The target was a bacterial antibiotic biosynthesis monooxygenase.

Target sequence: MLKRIWRGWTTPANADAYEELLRSTIFPGIKDRAIPGFVAIELLRRPLDTEVEFVTMMTFTDDNAVINFAGPSKEAVVPPAARKLLSRYETHAAQYELRIG

Starting minibinder sequence: QYFTKEQAYDYAVAYLGLNASQEKYLEKYLEENPEIDLSKMSKEELKKELKKLKKVIEKLMKENQ

Predicted starting complex, target first:
């Protein structure tokens, strides 16, 4: 099992709109893709002093499933509406082997 | 029940797994097929249409590598 972790930040004013975009549109698109070896996608949210931090956590069975999802470059997929709402985001996701879980 | 035009595009980008540079393949496909209007589809119709388009878009991306 692999975890793919990606972080983005919004202003406080954009945070709810970004979360709703993921809930209503982007995460459904990812789930409906039905990639073999895709297990789950989850969203975590943490308010900071001037920003709101979001963590997108994806679970895959193996590295080939991640390549099928993100391509060989494993570059983040950030649709136009998400790019408009995010103040900043990581150019690359971090990938971890799941050891305990 | 229906996506706005912007929502339908974002859903399609997520479904097809397109990065910013690859969005041009979807844009070109929609320009060449003006009868396809993603914003006039229900969410269920859009999912069915994108299943069909997935193979076409993937082929276009491979041909332009």
């Amino acid at each position: 099992m692999l975890k793919r972790i990606w972080r983005g930040w919004t202003t406080p004013a954009n945070a709810d709109a970004y979360e709703e975009l993921l809930r209503s549109t982007i995460f459904p698109g990812i789930k409906d893709r039905a990639i073999p070896g895709f297990v789950a996608i989850e969203l975590l949210r943490r308010p900071l002093d001037t920003e709101v931090e979001f963590v997108t956590m994806m679970t895959f069975t193996d590295d080939n499933a991640v390549i099928n999802f993100a391509g060989p470059s494993k570059e983040a997929v950030v649709p136009p509406a998400a790019r408009k709402l995010l103040s900043r985001y990581e150019t690359h996701a971090a990938q971890y082997e799941l050891r305990i879980g | 029940q229906y996506f706005t035009k912007e929502q339908a595009y974002d859903y399609a980008v997520a479904y097809l797994g397109l990065n910013a540079s690859q969005e041009k393949y979807l844009e070109k496909y929609l320009e060449e097929n003006p009868e396809i209007d993603l914003s006039k589809m229900s969410k269920e119709e859009l999912k069915k249409e994108l299943k069909k388009l997935k193979k076409v878009i993937e082929k276009l991306m491979k041909e332009n590598q």

All structures and binding changes described here were predicted by computer, and none was measured experimentally.

The first variant made the edit L16→W in helix 1 of the starting binder, which served as the reference. L16 had no consistent contact with the target. Predicted binding was far weaker. The variant could not be placed reliably on the target, perhaps because tryptophan's bulk disturbed the binder's packing beside the interface.

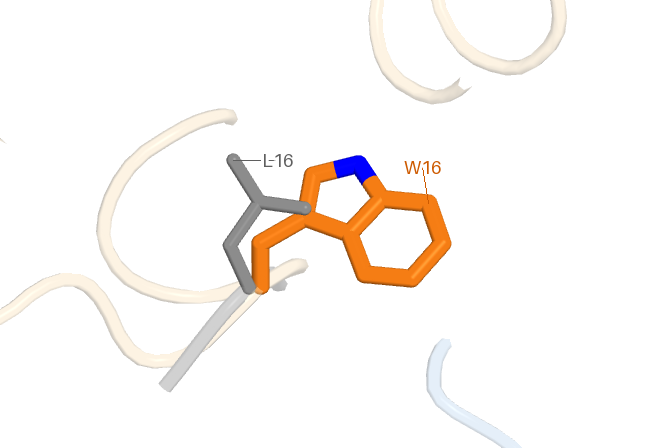
L16→W is shown with the old side chain gray and the new one orange; target residues, blue in the close-ups, are too distant to appear here. The close-ups each come from a single predicted structure, whose polar contacts are dashed; the text goes by what most predictions agree on, which may be fewer bonds.

F3→L and L18→E changed two binder loops together. F3 had grazed target S24 and T25, and L18 had grazed target V77. This variant ranked far lower and had no dependable binding arrangement. Putting a charge near the nonpolar V77 may have been costly, but its effect could not be separated from the loss of the phenylalanine ring.

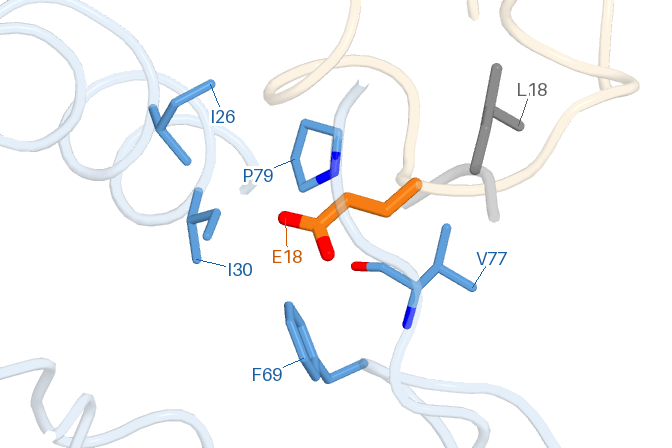
L18→E is shown with target I26, I30, F69, V77 and P79.

Y11→Q replaced a helix 1 tyrosine that lay against target T25, P28, G29 and D32 and hydrogen-bonded to D32. The edit was predicted to be strongly deleterious. Glutamine bonded to T25 instead, and the binder shifted, gaining polar contacts elsewhere but losing packing through its A14, E23 and K47. The broad ring had probably helped seat the binder over G29, where the lack of a side chain left the target helix exposed.

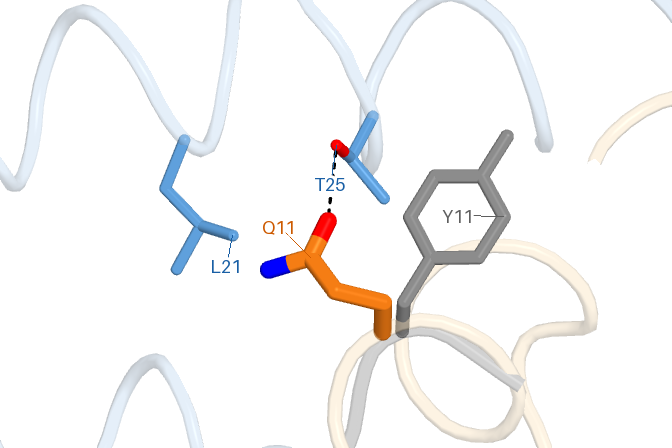
Y11→Q is shown with target L21 and T25, with the old binder overlaid on the new pose.

The next variant combined D10→Y with L38→F. Binder D10 had touched target P79 and A81 and hydrogen-bonded to the A81 backbone, while L38 had no regular target partner. Predicted binding was about the same, and the reference was kept. Y10 rested against target L21, T25 and A81, and F38 stayed out of the interface. New nonpolar contact may have offset the lost hydrogen bond.

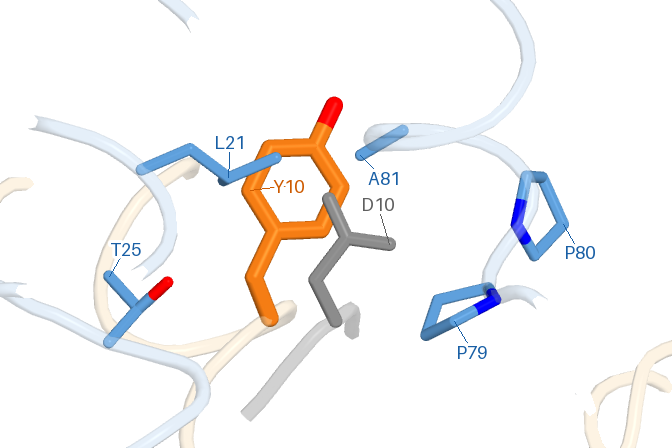
D10→Y is shown with target L21, T25, P79, P80 and A81.

D10→L removed the same aspartate from beside target P79 and A81, while K54→W removed a helix 3 lysine close to the similarly charged target R33. Together they were predicted to be neutral and were not retained. L10 reached target L21, T25 and A81, as tyrosine had, and W54 made no lasting target contact. Relieving the possible repulsion brought no evident gain in this pairing.

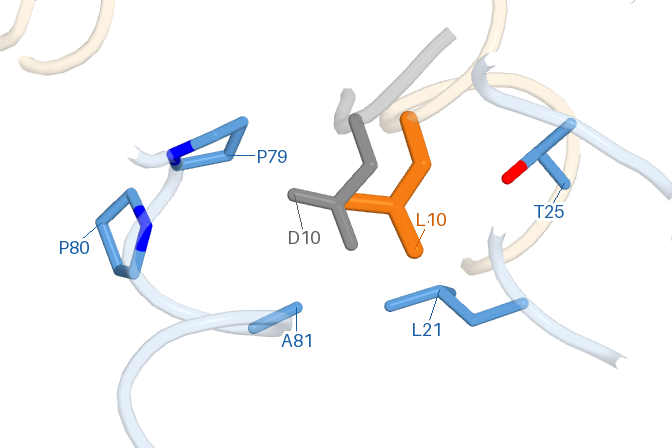
D10→L is shown among target L21, T25, P79, P80 and A81.

D10→Y was then paired with A14→I. In the reference, D10 met target P79 and A81, and the small A14 sat against target I26 and G29. The variant was predicted to bind worse. I14 kept alanine's partners and added target I30 and P79, but Y10 touched only A81. Since D10→Y had been tolerated earlier, the branched isoleucine was the likelier cause, its added contacts perhaps reflecting crowding.

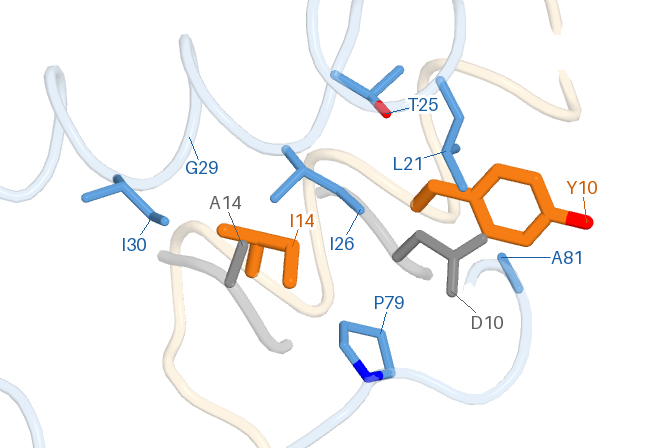
A14→I and D10→Y are shown with target L21, T25, I26, G29, I30, P79 and A81.

Y9→F and Y15→F each removed a hydroxyl from binder helix 1. Y9 had leaned on target P80, while Y15 lay along target G29, D32 and R33, its backbone hydrogen-bonded to R33. This variant ranked higher and became the reference. F15 kept the packing without the backbone bond, and F9 no longer touched the target consistently. These contacts did not explain the gain, and neither edit could be credited alone.

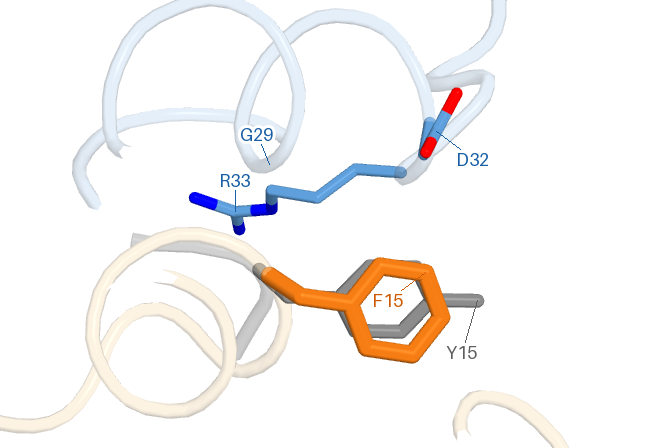
Y15→F is shown with target G29, D32 and R33.

E23→Y changed a helix 2 glutamate that, in the new reference, rested against target P80. The ranking was essentially unchanged, and the edit was not carried forward. Tyrosine kept the P80 contact and hydrogen-bonded to target R83, apparently an even exchange for glutamate in this setting.

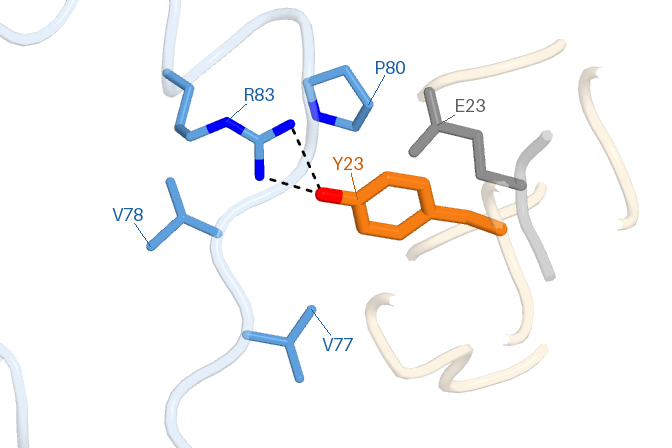
E23→Y is shown with target V77, V78, P80 and R83.

Another variant joined D10→Y to K43→E. Binder D10 now lay against target L21 and T25, and K43 in helix 3 formed a salt bridge with target D32. Predicted binding was much weaker. Y10 touched target L21 and A81, while E43 brought a negative charge close to D32. Turning attraction into repulsion was the likeliest cause, although the tyrosine could have contributed.

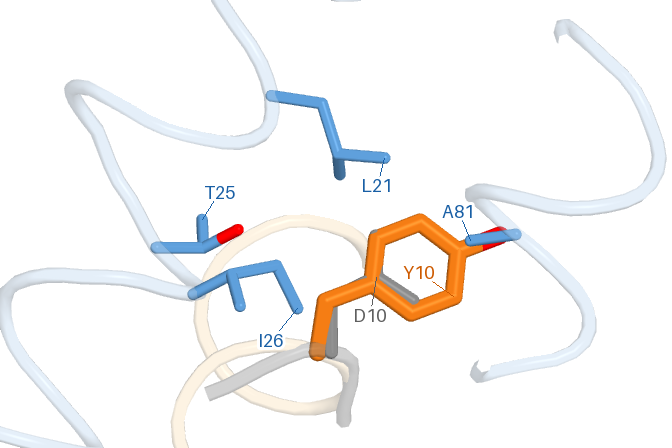
D10→Y is shown beside target L21, T25, I26 and A81.

F15→Y and E23→Y were tried together, altering the ring over target G29, D32 and R33 and the glutamate beside target P80. The pair was predicted to be neutral, so the reference stood. Y15 retained D32 and R33, Y23 touched P80 and bonded to target R83, and binder K47 gained a salt bridge with D32. As E23→Y alone had also been neutral, the hydroxyl at position 15 seemed to matter little.

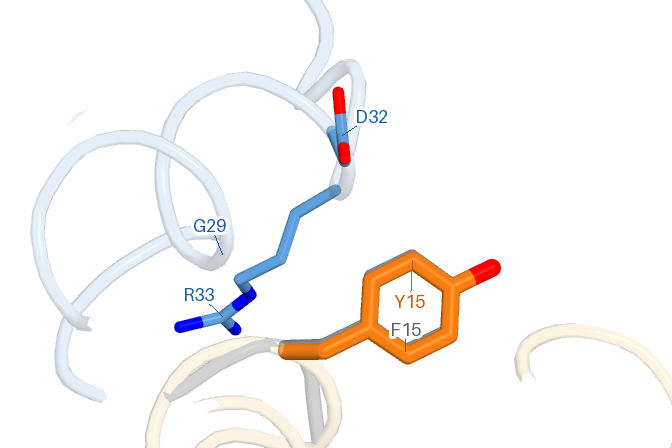
F15→Y is shown with target G29, D32 and R33.

A14→W put tryptophan where the binder's alanine had met target I26 and G29. The variant ranked far lower, and no reliable complex emerged. Together with the isoleucine result, this suggested that the binder and target helices approached too closely here to welcome much more than a methyl group.

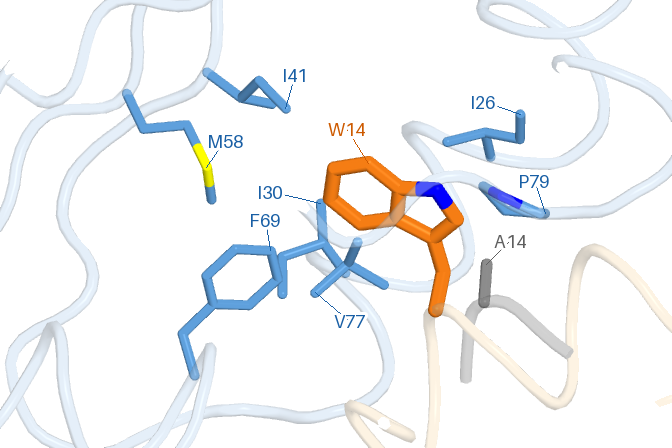
A14→W is shown with target I26, I30, I41, M58, F69, V77 and P79.

Y11→K replaced the ring that covered target P28, G29 and D32 and hydrogen-bonded to D32. This variant was predicted to bind far worse, and its position on the target was uncertain. Lysine could in principle pair with aspartate, but a flexible charged chain probably could not replace tyrosine's flat packing surface.

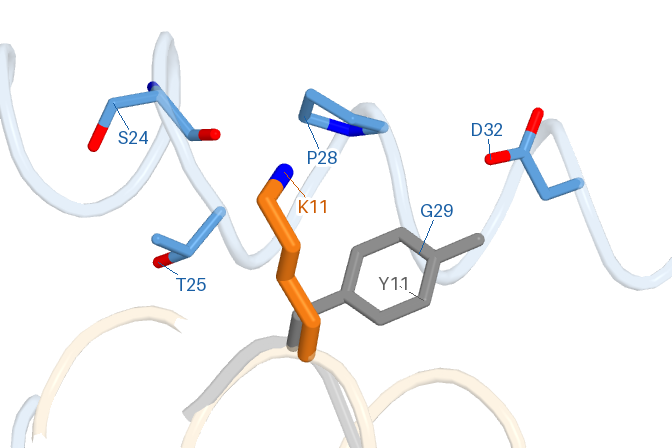
Y11→K is shown with target S24, T25, P28, G29 and D32, with the variant overlaid on the earlier design's pose.

K47→Y changed a helix 3 lysine that had only brushed target D32. The edit was predicted to be beneficial, and this variant became the reference. Y47 lay against target R33, whose flat, charged end suits an aromatic neighbour. Helix 1 also resettled: binder F9 met target P80, and D10 regained target P79 and the A81 backbone bond. Binder Q7, D10 and A14 lost contact with target T25, L21 and G29, respectively. The gain may have come from both the new ring and this reseating.

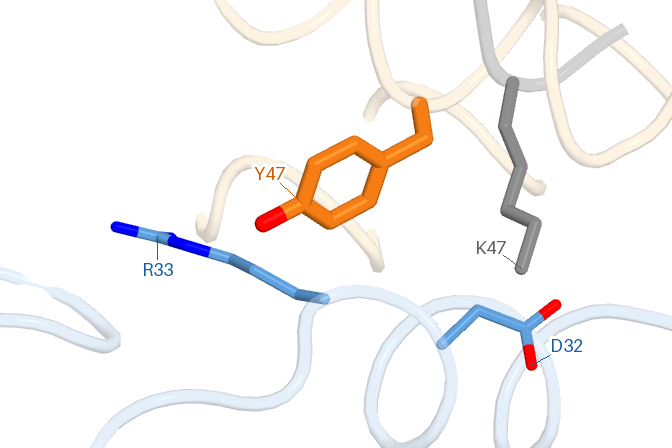
K47→Y is shown with target D32 and R33.

Y11→H came next, together with E23→R. Binder Y11 still covered target P28 and G29 and bonded to D32, while E23 touched target P80 and now formed a salt bridge with R83. Predicted binding was far weaker, with no trustworthy placement of the binder. Histidine may have been too short to do tyrosine's job, and arginine would have faced a like charge at R83, so either edit could have been responsible.

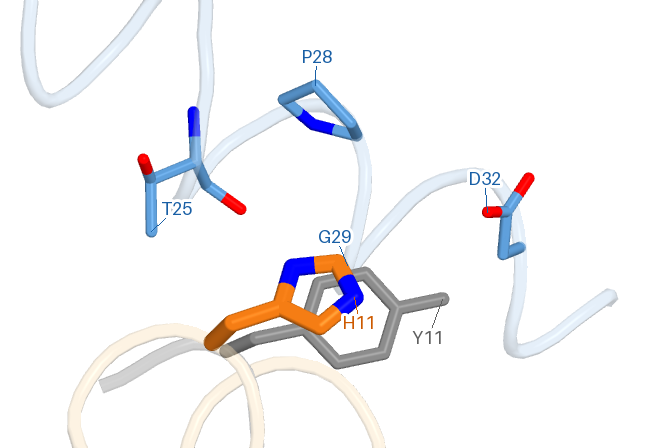
Y11→H is shown with target T25, P28, G29 and D32.

Y2→F altered a binder loop residue with no stable target contact, and the accompanying Y47→K removed the ring beside target R33. The pair ranked far lower. F2 skimmed target S24, and K47 settled against target D32. Binder F9 and D10 lost their hold on target P80 and P79, along with the A81 backbone bond. This largely undid the earlier reseating and pointed to position 47, though Y2→F may have added to the loss.

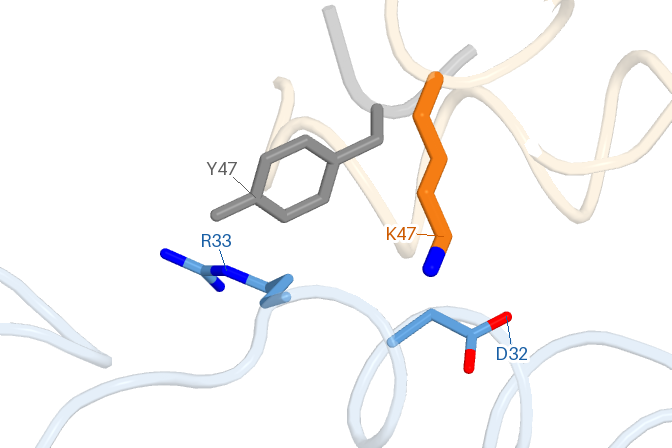
Y47→K is shown with target D32 and R33.

F15→D replaced the phenylalanine that spanned target G29, D32 and R33 and bonded to R33 through its backbone. The edit was predicted to be strongly deleterious, and the complex could not be modelled with confidence. Aspartate likely gave up the packing that either phenylalanine or tyrosine supplied, while adding a negative charge beside D32.

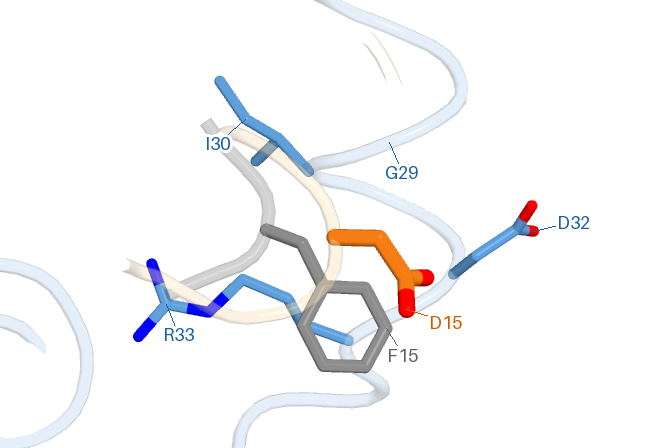
F15→D is shown with target G29, I30, D32 and R33.

E23→Y was tried again, now in the reference carrying Y47, where the glutamate both touched target P80 and paired with target R83. The variant was predicted to bind much worse. Y23 again met P80 and hydrogen-bonded to R83, but binder D10 and V13 lost target P79, and the A81 backbone bond disappeared. The same edit had probably been neutral earlier because that reference lacked the salt bridge and the D10 arrangement now at stake.

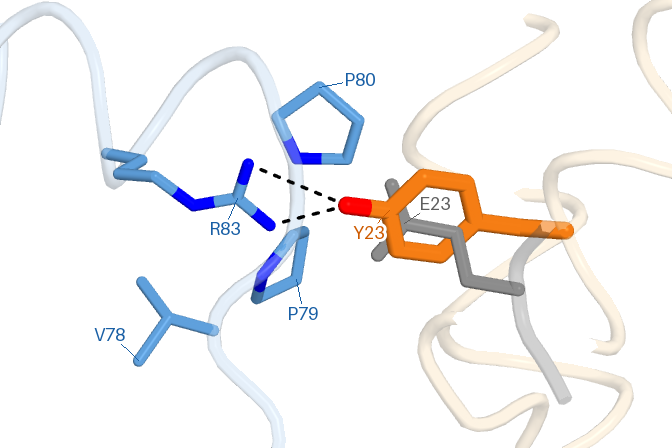
E23→Y is shown beside target V78, P79, P80 and R83.

D10→L and E23→W replaced two binder acids, the first touching target P79 and bonded to the A81 backbone, the second touching target P80 and paired with R83. Predicted binding was far weaker. L10 lay against target T25 and A81, and W23 against P79 and P80, but binder F9 and V13 lost their proline contacts and F15 lost its backbone bond to target R33. Leucine had been tolerated in the starting design, so the loss may have come from tryptophan or from this reference's greater reliance on the polar contacts.

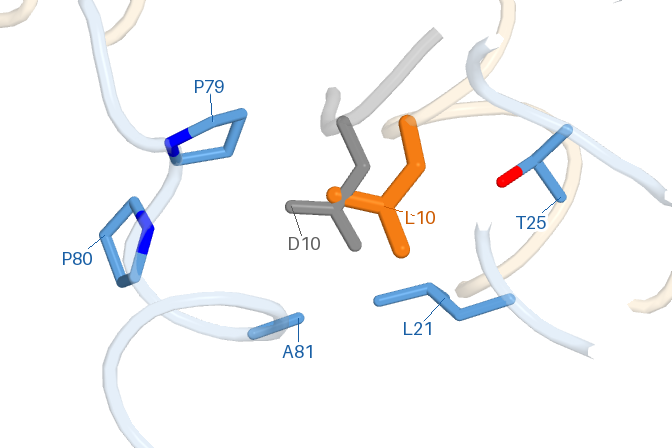
D10→L is shown with target L21, T25, P79, P80 and A81.

The best design overall carried Y9→F, Y15→F and K47→Y. It ranked far higher than the start, and its interface was predicted with confidence.

Final sequence: QYFTKEQAFDYAVAFLGLNASQEKYLEKYLEENPEIDLSKMSKEELYKELKKLKKVIEKLMKENQ

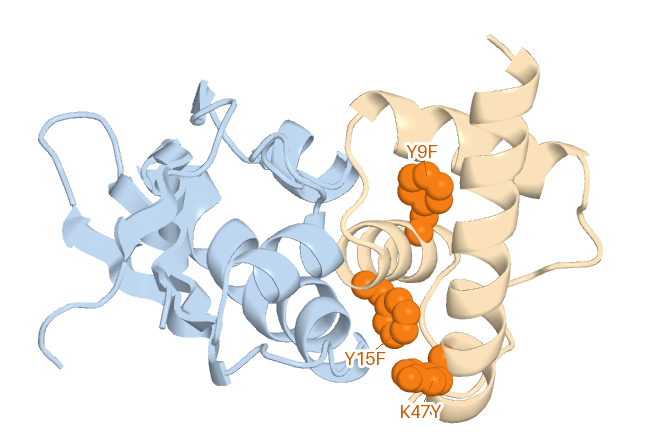
The final complex is shown with the target pale blue, the binder pale orange and the side chains that differ from the start as orange spheres.

The predictions favored a binder whose helix 1 fitted closely against the target helix around G29. That meant tyrosine at binder position 11, covering target P28 and G29 and bonding to D32, a small alanine at 14 against target I26, and an aromatic ring at 15 along target D32 and R33. From helix 3, they favored tyrosine at 47 against R33 and, less certainly, lysine at 43 to pair with D32.

At the neighbouring proline patch, the favored design set nonpolar F9 and V13 against target P80 and P79. Polar binder residues surrounded them, with D10 bonded to the target's A81 backbone, E23 paired with target R83, and N19, which was never varied, bonded to target E75. Positions 10 and 23 tolerated some substitutions in earlier references, but with Y47 present the predictions favored keeping both acids.

The predictions argued against extra bulk at binder position 14, tryptophan at 16, replacing Y11 and putting aspartate at 15. Paired edits also suggested avoiding a charge at 18, an acid facing target D32 and a base facing target R83.